# Mutating a nanobody against a phage tail assembly protein

The target is a phage tail assembly protein from Marinobacter sp., possibly a single domain of it: MTEDKKLILSTQKSIHKPIEIEIDGKTYQNRPLSRTTFDEVKKYEKDALKGDIEALYNQVQVLFGVPIEVLNKIDVRDINTLITYTMEQIFKSSAKTEKEKAEKNGSKPGQPSSA

The starting nanobody, numbered sequentially along its chain, is: QVQLQESGGGLVQPGGSLRLSCAASGSIPSNTILGWYRQAPGKQRELVAAILGLTWTYYADSVKGRFTISRDNAKNTVYLQMNSLKPEDTAVYYCTAHDLDTEVSYWGQGTQVTVSS

A model of the two together, with the target as the first chain:
Amino acid sequence: MTEDKKLILSTQKSIHKPIEIEIDGKTYQNRPLSRTTFDEVKKYEKDALKGDIEALYNQVQVLFGVPIEVLNKIDVRDINTLITYTMEQIFKSSAKTEKEKAEKNGSKPGQPSSA
Amino acid sequence: QVQLQESGGGLVQPGGSLRLSCAASGSIPSNTILGWYRQAPGKQRELVAAILGLTWTYYADSVKGRFTISRDNAKNTVYLQMNSLKPEDTAVYYCTAHDLDTEVSYWGQGTQVTVSS
Repeated sequence: MTEDKKLILSTQKSIHKPIEIEIDGKTYQNRPLSRTTFDEVKKYEKDALKGDIEALYNQVQVLFGVPIEVLNKIDVRDINTLITYTMEQIFKSSAKTEKEKAEKNGSKPGQPSSA
Repeated sequence: QVQLQESGGGLVQPGGSLRLSCAASGSIPSNTILGWYRQAPGKQRELVAAILGLTWTYYADSVKGRFTISRDNAKNTVYLQMNSLKPEDTAVYYCTAHDLDTEVSYWGQGTQVTVSS
């Protein structure tokens, strides 16, 4: 009988591939997308809704651990781009689309001789 | 647990506008991404727009500047304002909710948008 592998989890690092960003040659990765992380991000939600740009910067700092003094030098339109990128990566990493699977892995009917 | 109901689809001429609504019933956690996908006949489903919380937004390149996603927490509703519609926007539009805590995705049944002269 083969032994089943156990699932190994960590409070420090997700088993899912992290989202990476690079700012001035330095790489940052998101914290685990945990309830704790989102509770911290949520603290800024009302201010961000009211158009408080500082709140958006703070949410990015919480999620990626980029020092706020670094983020404060980034054009706000680039912060919005970073947020957009993050959103796209979260969707891809959390729930792979049938389109993405069909195009990459060849697991769907109508695929040419993939496997 | 979460049920999503789209409305606001229909037939419109090129250059026209439509506003889609998605009403959620049930509890939506704060770490839920709400979004809109679309699927045209014979094509793969594609992400159109998404919102996390109230202000983190994403738009596909094909709709940037024309579509706007927004959310009204008091009404538990997400909207997609679609302006300057083109024939290539013709698709079934689906409201989605992705709960980042549980990794569960919820989908509406879809609403048809047809852009035709």

All structures and binding outcomes here come from computation, and none has been measured.

## 1. Position 54

Problem: The nanobody's Leu54, in the CDR2 loop, rests against the target's Glu45 and Leu49. What happens with tyrosine in place of Leu54?

Solution: Predicted binding is essentially unchanged, so the starting design stays. Tyrosine touches the same residues and adds a backbone hydrogen bond to Glu45, while the nanobody's Ser30 leaves the target's Lys42. The gain and loss may cancel.

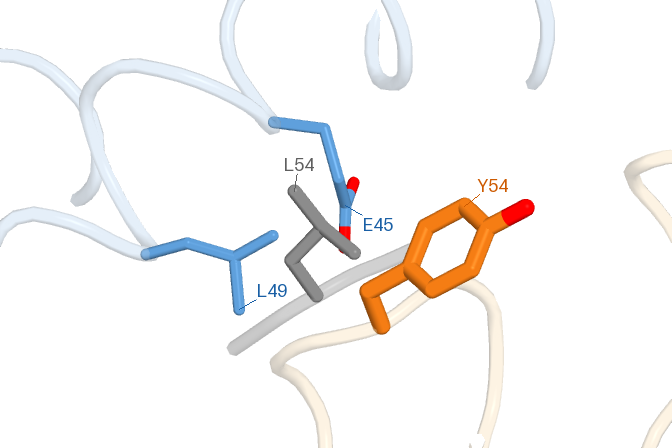
Tyrosine in place of Leu54 beside Glu45 and Leu49, with the old side chain gray, the new one orange and target residues blue. These views use one predicted model apiece and draw its polar contacts as dashes; the description keeps to bonds found in a majority of the models.

## 2. Position 54

Problem: What about alanine in place of Leu54, facing the same target residues, Glu45 and Leu49?

Solution: This mutant is predicted to strengthen binding and becomes the best design so far. Alanine keeps those contacts and forms a backbone hydrogen bond to Glu45. The pose shifts: the nanobody's Pro29 and Ser30 engage the target's Arg35 and Phe38, though Ser30 leaves Lys42 and the nanobody's Leu100 leaves Phe38. Since tyrosine makes that hydrogen bond too, the reseating is the likelier source of the gain.

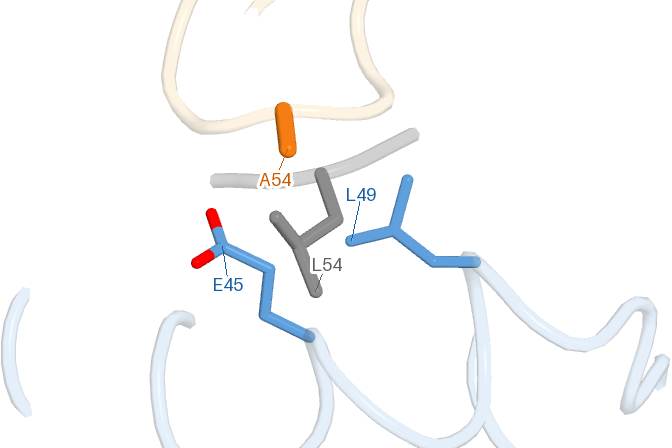
Alanine in place of Leu54, with the target's Glu45 and Leu49.

## 3. Position 55

Problem: Thr55 in CDR2 touches the target's Ala48 and Leu49 and hydrogen-bonds to Gln59. How does asparagine in place of Thr55 fare?

Solution: The calculation favors it, and it is carried forward. Asparagine retains Leu49 and the Gln59 bond but gives up Ala48. The nanobody's Ala54 also loses Leu49, and its Asn73 loses a hydrogen bond to Glu45. These contacts do not explain the gain, though an amide may suit Gln59 or the loop's shape better.

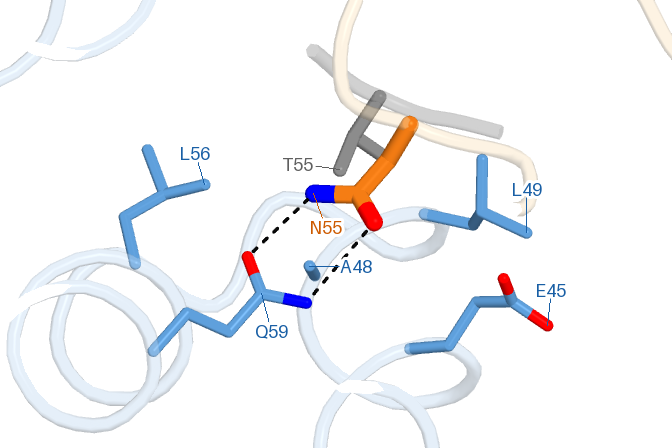
Asparagine in place of Thr55, with the target's Glu45, Ala48, Leu49 and Gln59.

## 4. Positions 58 and 101

Problem: Tyr58 in CDR2 lies against the target's Met87 and Glu88, and Asp101 in CDR3 forms a salt bridge with its Arg35. What follows from arginine in place of Tyr58 and tyrosine in place of Asp101?

Solution: The pair is predicted to weaken binding greatly and is dropped. Arg58 keeps the same neighbors, while Tyr101 trades the salt bridge for a hydrogen bond to Arg35's backbone. The nanobody's Pro29 and Ser30 lose contacts with Arg35, Phe38 and Asp39. The lost charge pairing or the lost ring at 58 could be responsible.

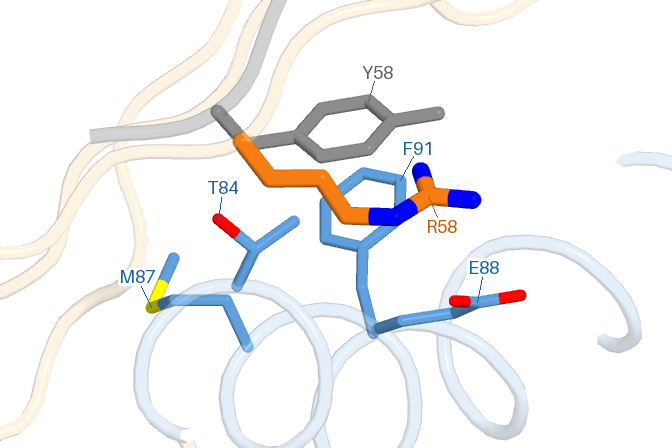
Arginine in place of Tyr58, with the target's Thr84, Met87, Glu88 and Phe91.

## 5. Positions 56 and 58

Problem: Trp56 in CDR2 hydrogen-bonds to the target's Gln59 and nestles among Leu63, Ile83, Thr86 and Met87, while Tyr58 meets Met87 and Glu88. What do isoleucine in place of Trp56 and threonine in place of Tyr58 do?

Solution: They are computed to be highly unfavorable and are discarded. The model cannot place this mutant on the target reliably. Removing both aromatic rings probably leaves a largely hydrophobic patch poorly covered, although the cost cannot be divided between them.

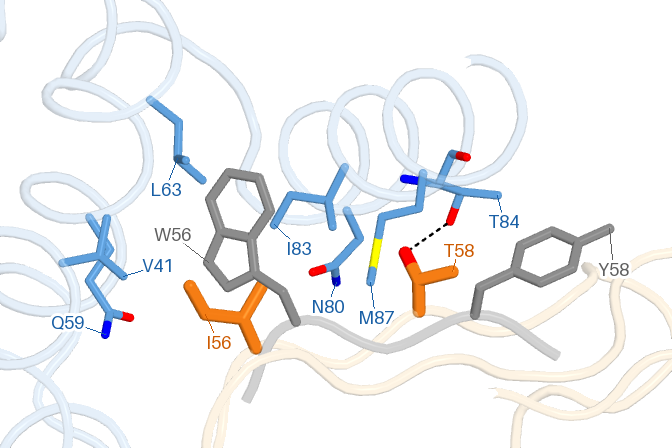
Isoleucine in place of Trp56 and threonine in place of Tyr58, near the target's Gln59, Leu63, Ile83 and Met87.

## 6. Positions 55 and 101

Problem: The nanobody's Asn55 meets the target's Leu49 and Gln59, and its Asp101 pairs with Arg35. What is the effect of threonine in place of Asn55 and serine in place of Asp101?

Solution: This mutant is predicted to diminish binding and is not kept. Thr55 regains Ala48 but lacks the Gln59 hydrogen bond, and Ser101 finds no lasting partner. Undoing an earlier gain and removing a salt bridge may both contribute.

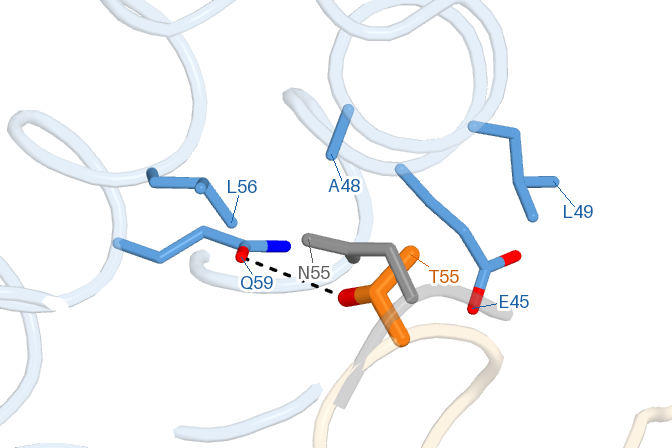
Threonine in place of Asn55, with the target's Ala48, Leu49 and Gln59.

## 7. Position 30

Problem: Ser30 in CDR1 touches the target's Phe38 and hydrogen-bonds to Asp39 and the backbone of Arg35. How does alanine in place of Ser30 compare?

Solution: It is predicted to destabilize the complex, so serine stays. Alanine only grazes Phe38, and the neighboring Pro29 and Asn31 both lose their hold on Arg35. The serine hydroxyl appears to fasten this loop to the target helix.

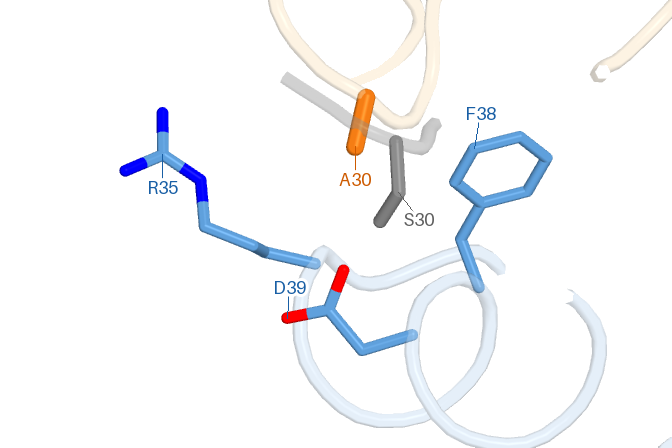
Alanine in place of Ser30, with the target's Arg35, Phe38 and Asp39.

## 8. Position 29

Problem: Pro29 in CDR1 leans on the target's Arg35. What comes of glutamate in place of Pro29?

Solution: The calculation shows no real preference, and proline is retained. Glutamate keeps the contact and adds a salt bridge to Arg35. Competition from water, or the loss of proline's rigidity, may offset the attraction.

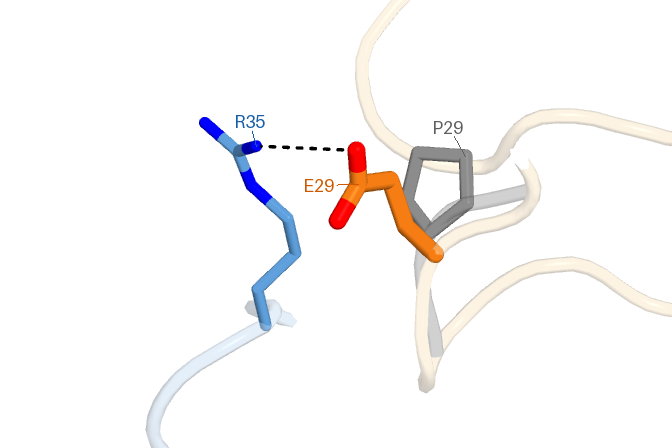
Glutamate in place of Pro29, with the target's Arg35.

## 9. Positions 52 and 105

Problem: Leu52 in CDR2 sits against the target's Phe38 and Met87, and Ser105 in CDR3 just brushes its Glu98. What happens with phenylalanine in place of Leu52 and asparagine in place of Ser105?

Solution: The calculation strongly disfavors this mutant, which is set aside. Phe52 keeps both partners and Asn105 hydrogen-bonds to Glu98, but the pose moves and the nanobody's Pro29 and Ser30 lose contacts. The larger ring may pry CDR1 away, though neither mutation is tested alone.

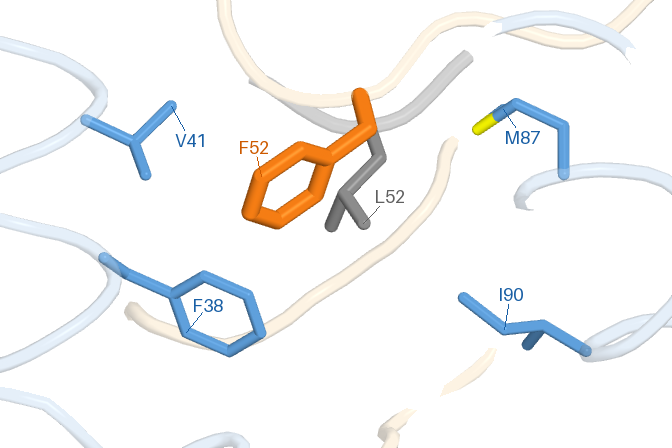
Phenylalanine in place of Leu52, with the target's Phe38, Val41, Met87 and Ile90.

## 10. Position 55

Problem: The nanobody's Asn55 touches the target's Leu49 and hydrogen-bonds to Gln59. What does aspartate in place of Asn55 do?

Solution: It is predicted to weaken binding, so asparagine remains. Aspartate preserves both interactions, but its negative charge lies close to the target's Glu45, and the pose shifts. Repulsion probably outweighs the new contacts that the nanobody's Ser30 and Asn73 make.

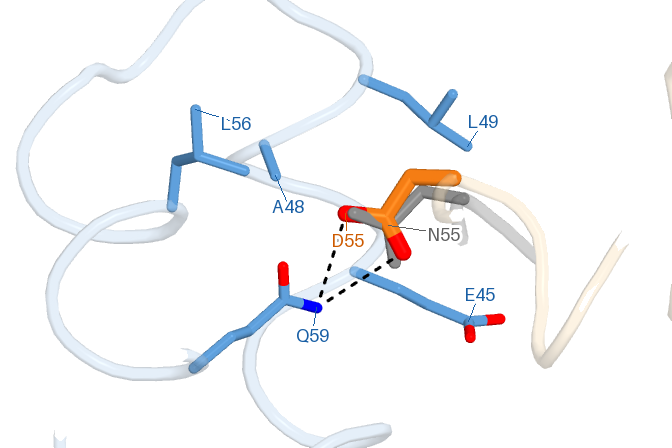
Aspartate in place of Asn55, with the target's Glu45, Leu49 and Gln59.

## 11. Positions 31 and 58

Problem: Asn31 in CDR1 hydrogen-bonds to the backbone of the target's Leu33 and touches Ser34, Arg35 and Phe38, while Tyr58 in CDR2 covers Met87 and Glu88. How do leucine in place of Asn31 and glycine in place of Tyr58 fare?

Solution: Together they are computed to be unfavorable and are left behind. Leu31 keeps the packing without the hydrogen bond, Gly58 hardly reaches Met87, and the nanobody's Pro29 and Ser30 lose contacts. A new salt bridge from its Lys64 to the target's Glu88 apparently cannot compensate. Either mutation could carry the cost.

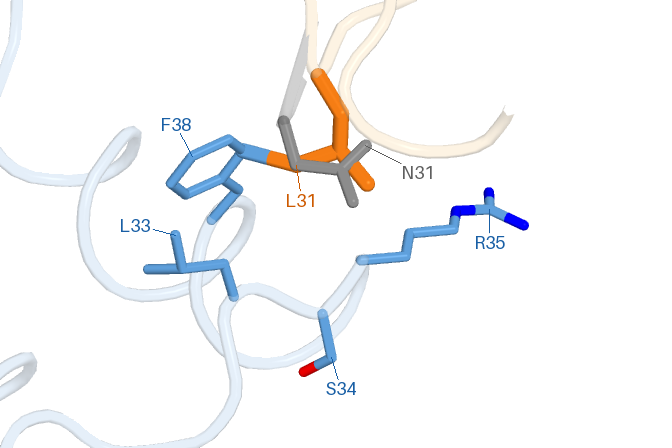
Leucine in place of Asn31, with the target's Leu33, Ser34, Arg35 and Phe38.

## 12. Position 103

Problem: Glu103 in CDR3 lightly touches the target's His16, Thr97 and Lys101. What about methionine in place of Glu103?

Solution: Methionine is predicted to diminish binding, and glutamate stays. The new side chain makes no persistent contact with the target. Such faint contacts explain little, but a negative charge may suit this polar spot near Lys101.

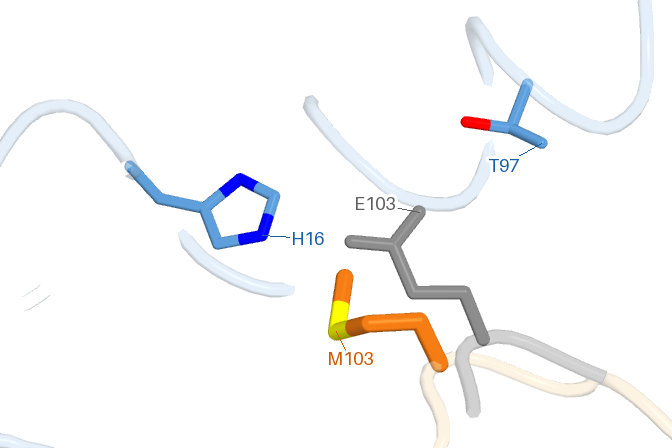
Methionine in place of Glu103, with the target's His16 and Thr97.

## 13. Position 52

Problem: The nanobody's Leu52 contacts the target's Phe38 and Met87. What results from aspartate in place of Leu52?

Solution: The mutation is predicted to destabilize the complex severely and is rejected. No dependable binding pose emerges. A carboxylate among these nonpolar residues would probably have to shed water without gaining a polar partner.

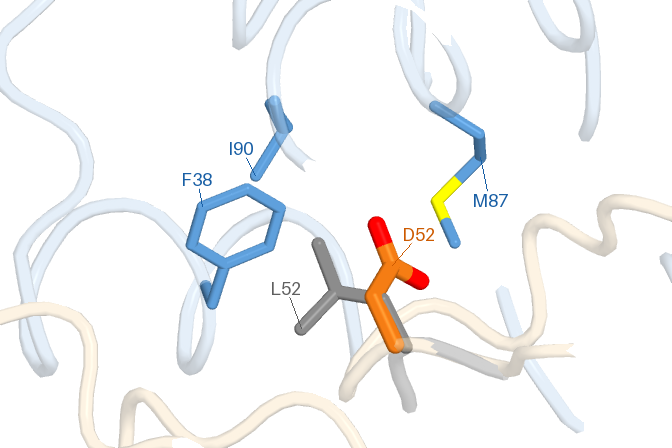
Aspartate in place of Leu52, overlaid on the earlier design's pose with the target's Phe38, Met87 and Ile90.

## 14. Positions 54 and 55

Problem: The nanobody's Ala54 touches the target's Glu45 and bonds to it through the backbone, while Asn55 meets Leu49 and Gln59. What is the effect of methionine in place of Ala54 and threonine in place of Asn55?

Solution: This mutant is predicted to weaken binding sharply and is not adopted. Met54 adds Leu49, while Thr55 gains Ala48 but loses the Gln59 bond. The pose shifts, costing the nanobody's Pro29 and Ser30 contacts. Both positions move away from previously favored residues, and a longer side chain at 54 may undo the seating that alanine allows.

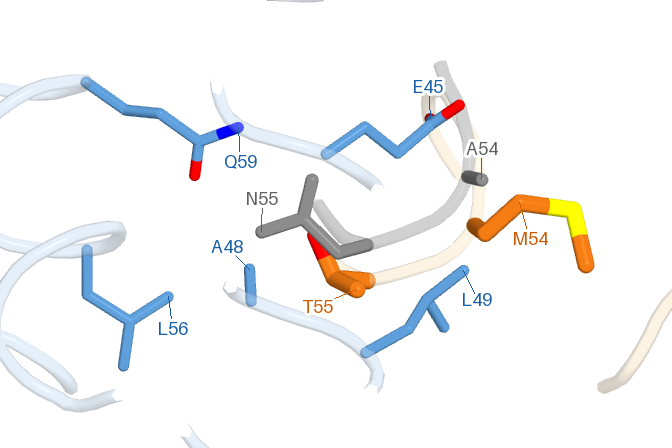
Methionine in place of Ala54 and threonine in place of Asn55, with the target's Glu45, Ala48, Leu49 and Gln59.

## 15. Positions 33 and 53

Problem: Ile33 in CDR1 touches the target's Ile90, and Gly53 in CDR2 scarcely reaches its Glu45. What do leucine in place of Ile33 and leucine in place of Gly53 do?

Solution: They are predicted to boost binding, giving a new best design so far. The nanobody's Leu33 now meets Met87, and Leu53 settles against Phe38, Val41 and Lys42. Its Ser30, Asn73 and Ser105 gain hydrogen bonds to Asp39, Glu45 and Glu98, respectively. Filling the space beside glycine is a plausible reason, but the mutations are not separated.

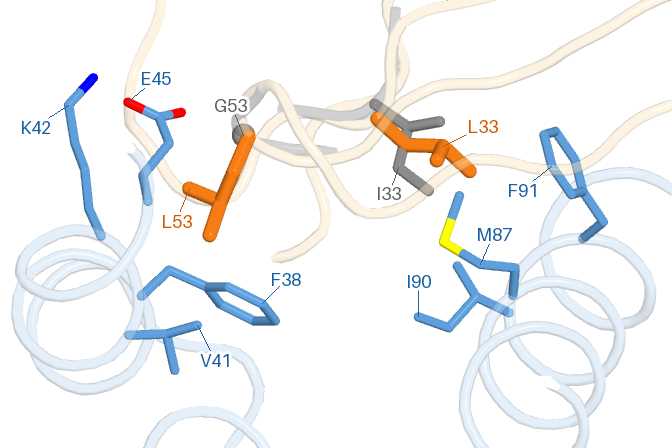
Leucines in place of Gly53 and Ile33, with the target's Phe38, Val41, Lys42, Met87 and Ile90.

## 16. Position 56

Problem: The nanobody's Trp56 bonds to the target's Gln59 and lies among Leu63, Ile83, Thr86 and Met87. How does phenylalanine in place of Trp56 compare?

Solution: The calculation disfavors it, so tryptophan stays. Phenylalanine still touches Gln59, Ile83 and Met87, but loses Leu63, Thr86 and the hydrogen bond. The nanobody's His98 also loses its bond to the target's Ser94. The site seems to need the indole's breadth and its NH donor.

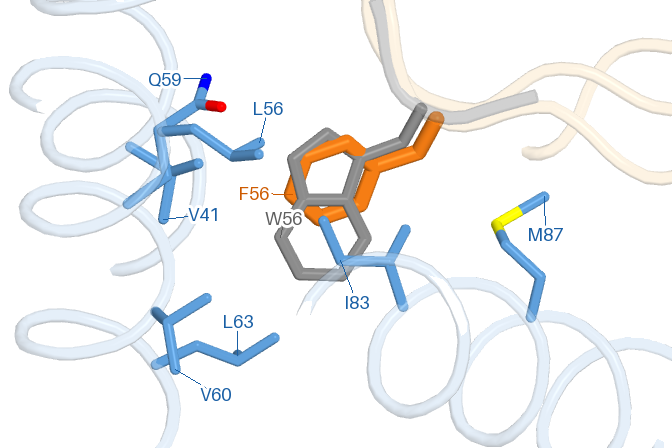
Phenylalanine in place of Trp56, with the target's Gln59, Leu63, Ile83 and Met87.

## 17. Positions 98 and 99

Problem: In CDR3, His98 touches and hydrogen-bonds to the target's Ser94, while Asp99 has no regular partner on the target. What happens with phenylalanine in place of His98 and asparagine in place of Asp99?

Solution: The pair is predicted to strengthen binding greatly and is kept. Phe98 gives up the hydrogen bond but spreads along a target helix over Ser94, Thr97 and Glu98, and the nanobody's Leu33 picks up Ile90. Asn99 still makes no steady contact. Broader packing may explain the gain, though removing the charge at 99 could also matter.

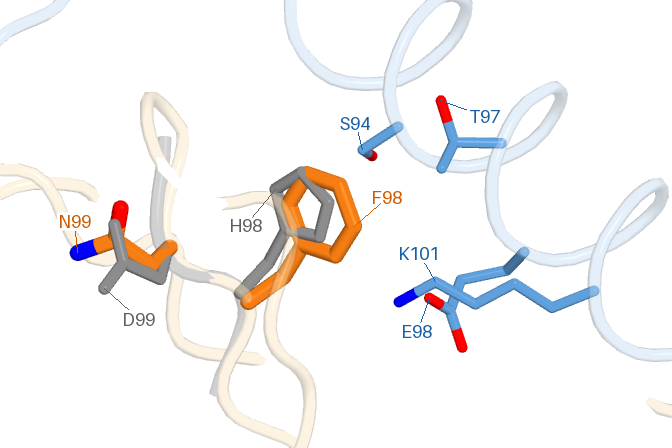
Phenylalanine in place of His98 and asparagine in place of Asp99, with the target's Ser94, Thr97, Glu98 and Lys101.

## What this target wants

The best design overall carries Leu33, Leu53, Ala54, Asn55, Phe98 and Asn99. It has a confidently modelled interface and is predicted to bind far more strongly than the starting nanobody.

Its sequence is: QVQLQESGGGLVQPGGSLRLSCAASGSIPSNTLLGWYRQAPGKQRELVAAILLANWTYYADSVKGRFTISRDNAKNTVYLQMNSLKPEDTAVYYCTAFNLDTEVSYWGQGTQVTVSS

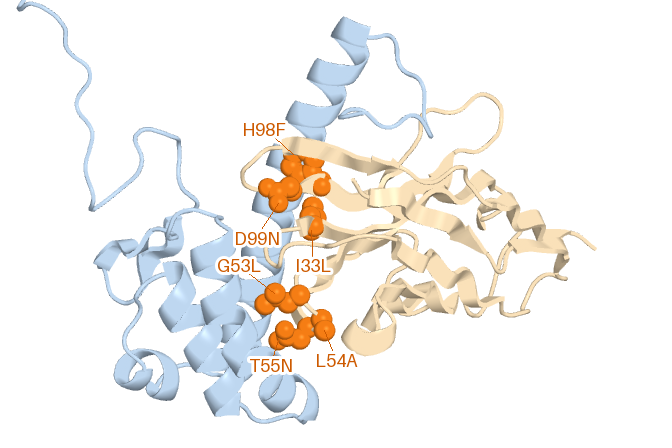
The final complex, with the target pale blue, the nanobody pale orange and side chains that differ from the start as orange spheres.

The predictions favor a hydrophobic core built on CDR2. The nanobody's Trp56 fills the site around the target's Gln59, Leu63 and Ile83, its Leu52 meets Phe38 and Met87, and its Tyr58 covers Met87 and Glu88. Framework residues Tyr37 and Leu47, never varied, rest on the target's Phe91. Leucines at nanobody positions 33 and 53 are favored as a pair, as are Phe98 and Asn99.

Around that core, the calculations favor a small residue at nanobody position 54, a neutral amide at 55, a hydroxyl at 30 to bond with the target's Arg35 and Asp39, and glutamate over methionine at 103. They argue against aspartate at 52 or 55 and against shrinking Trp56. Mutants that replace Tyr58 or Asp101 are all disfavored, though each carries another mutation too. An added salt bridge or hydrogen bond does not guarantee a predicted gain, especially when CDR1 loses its grip.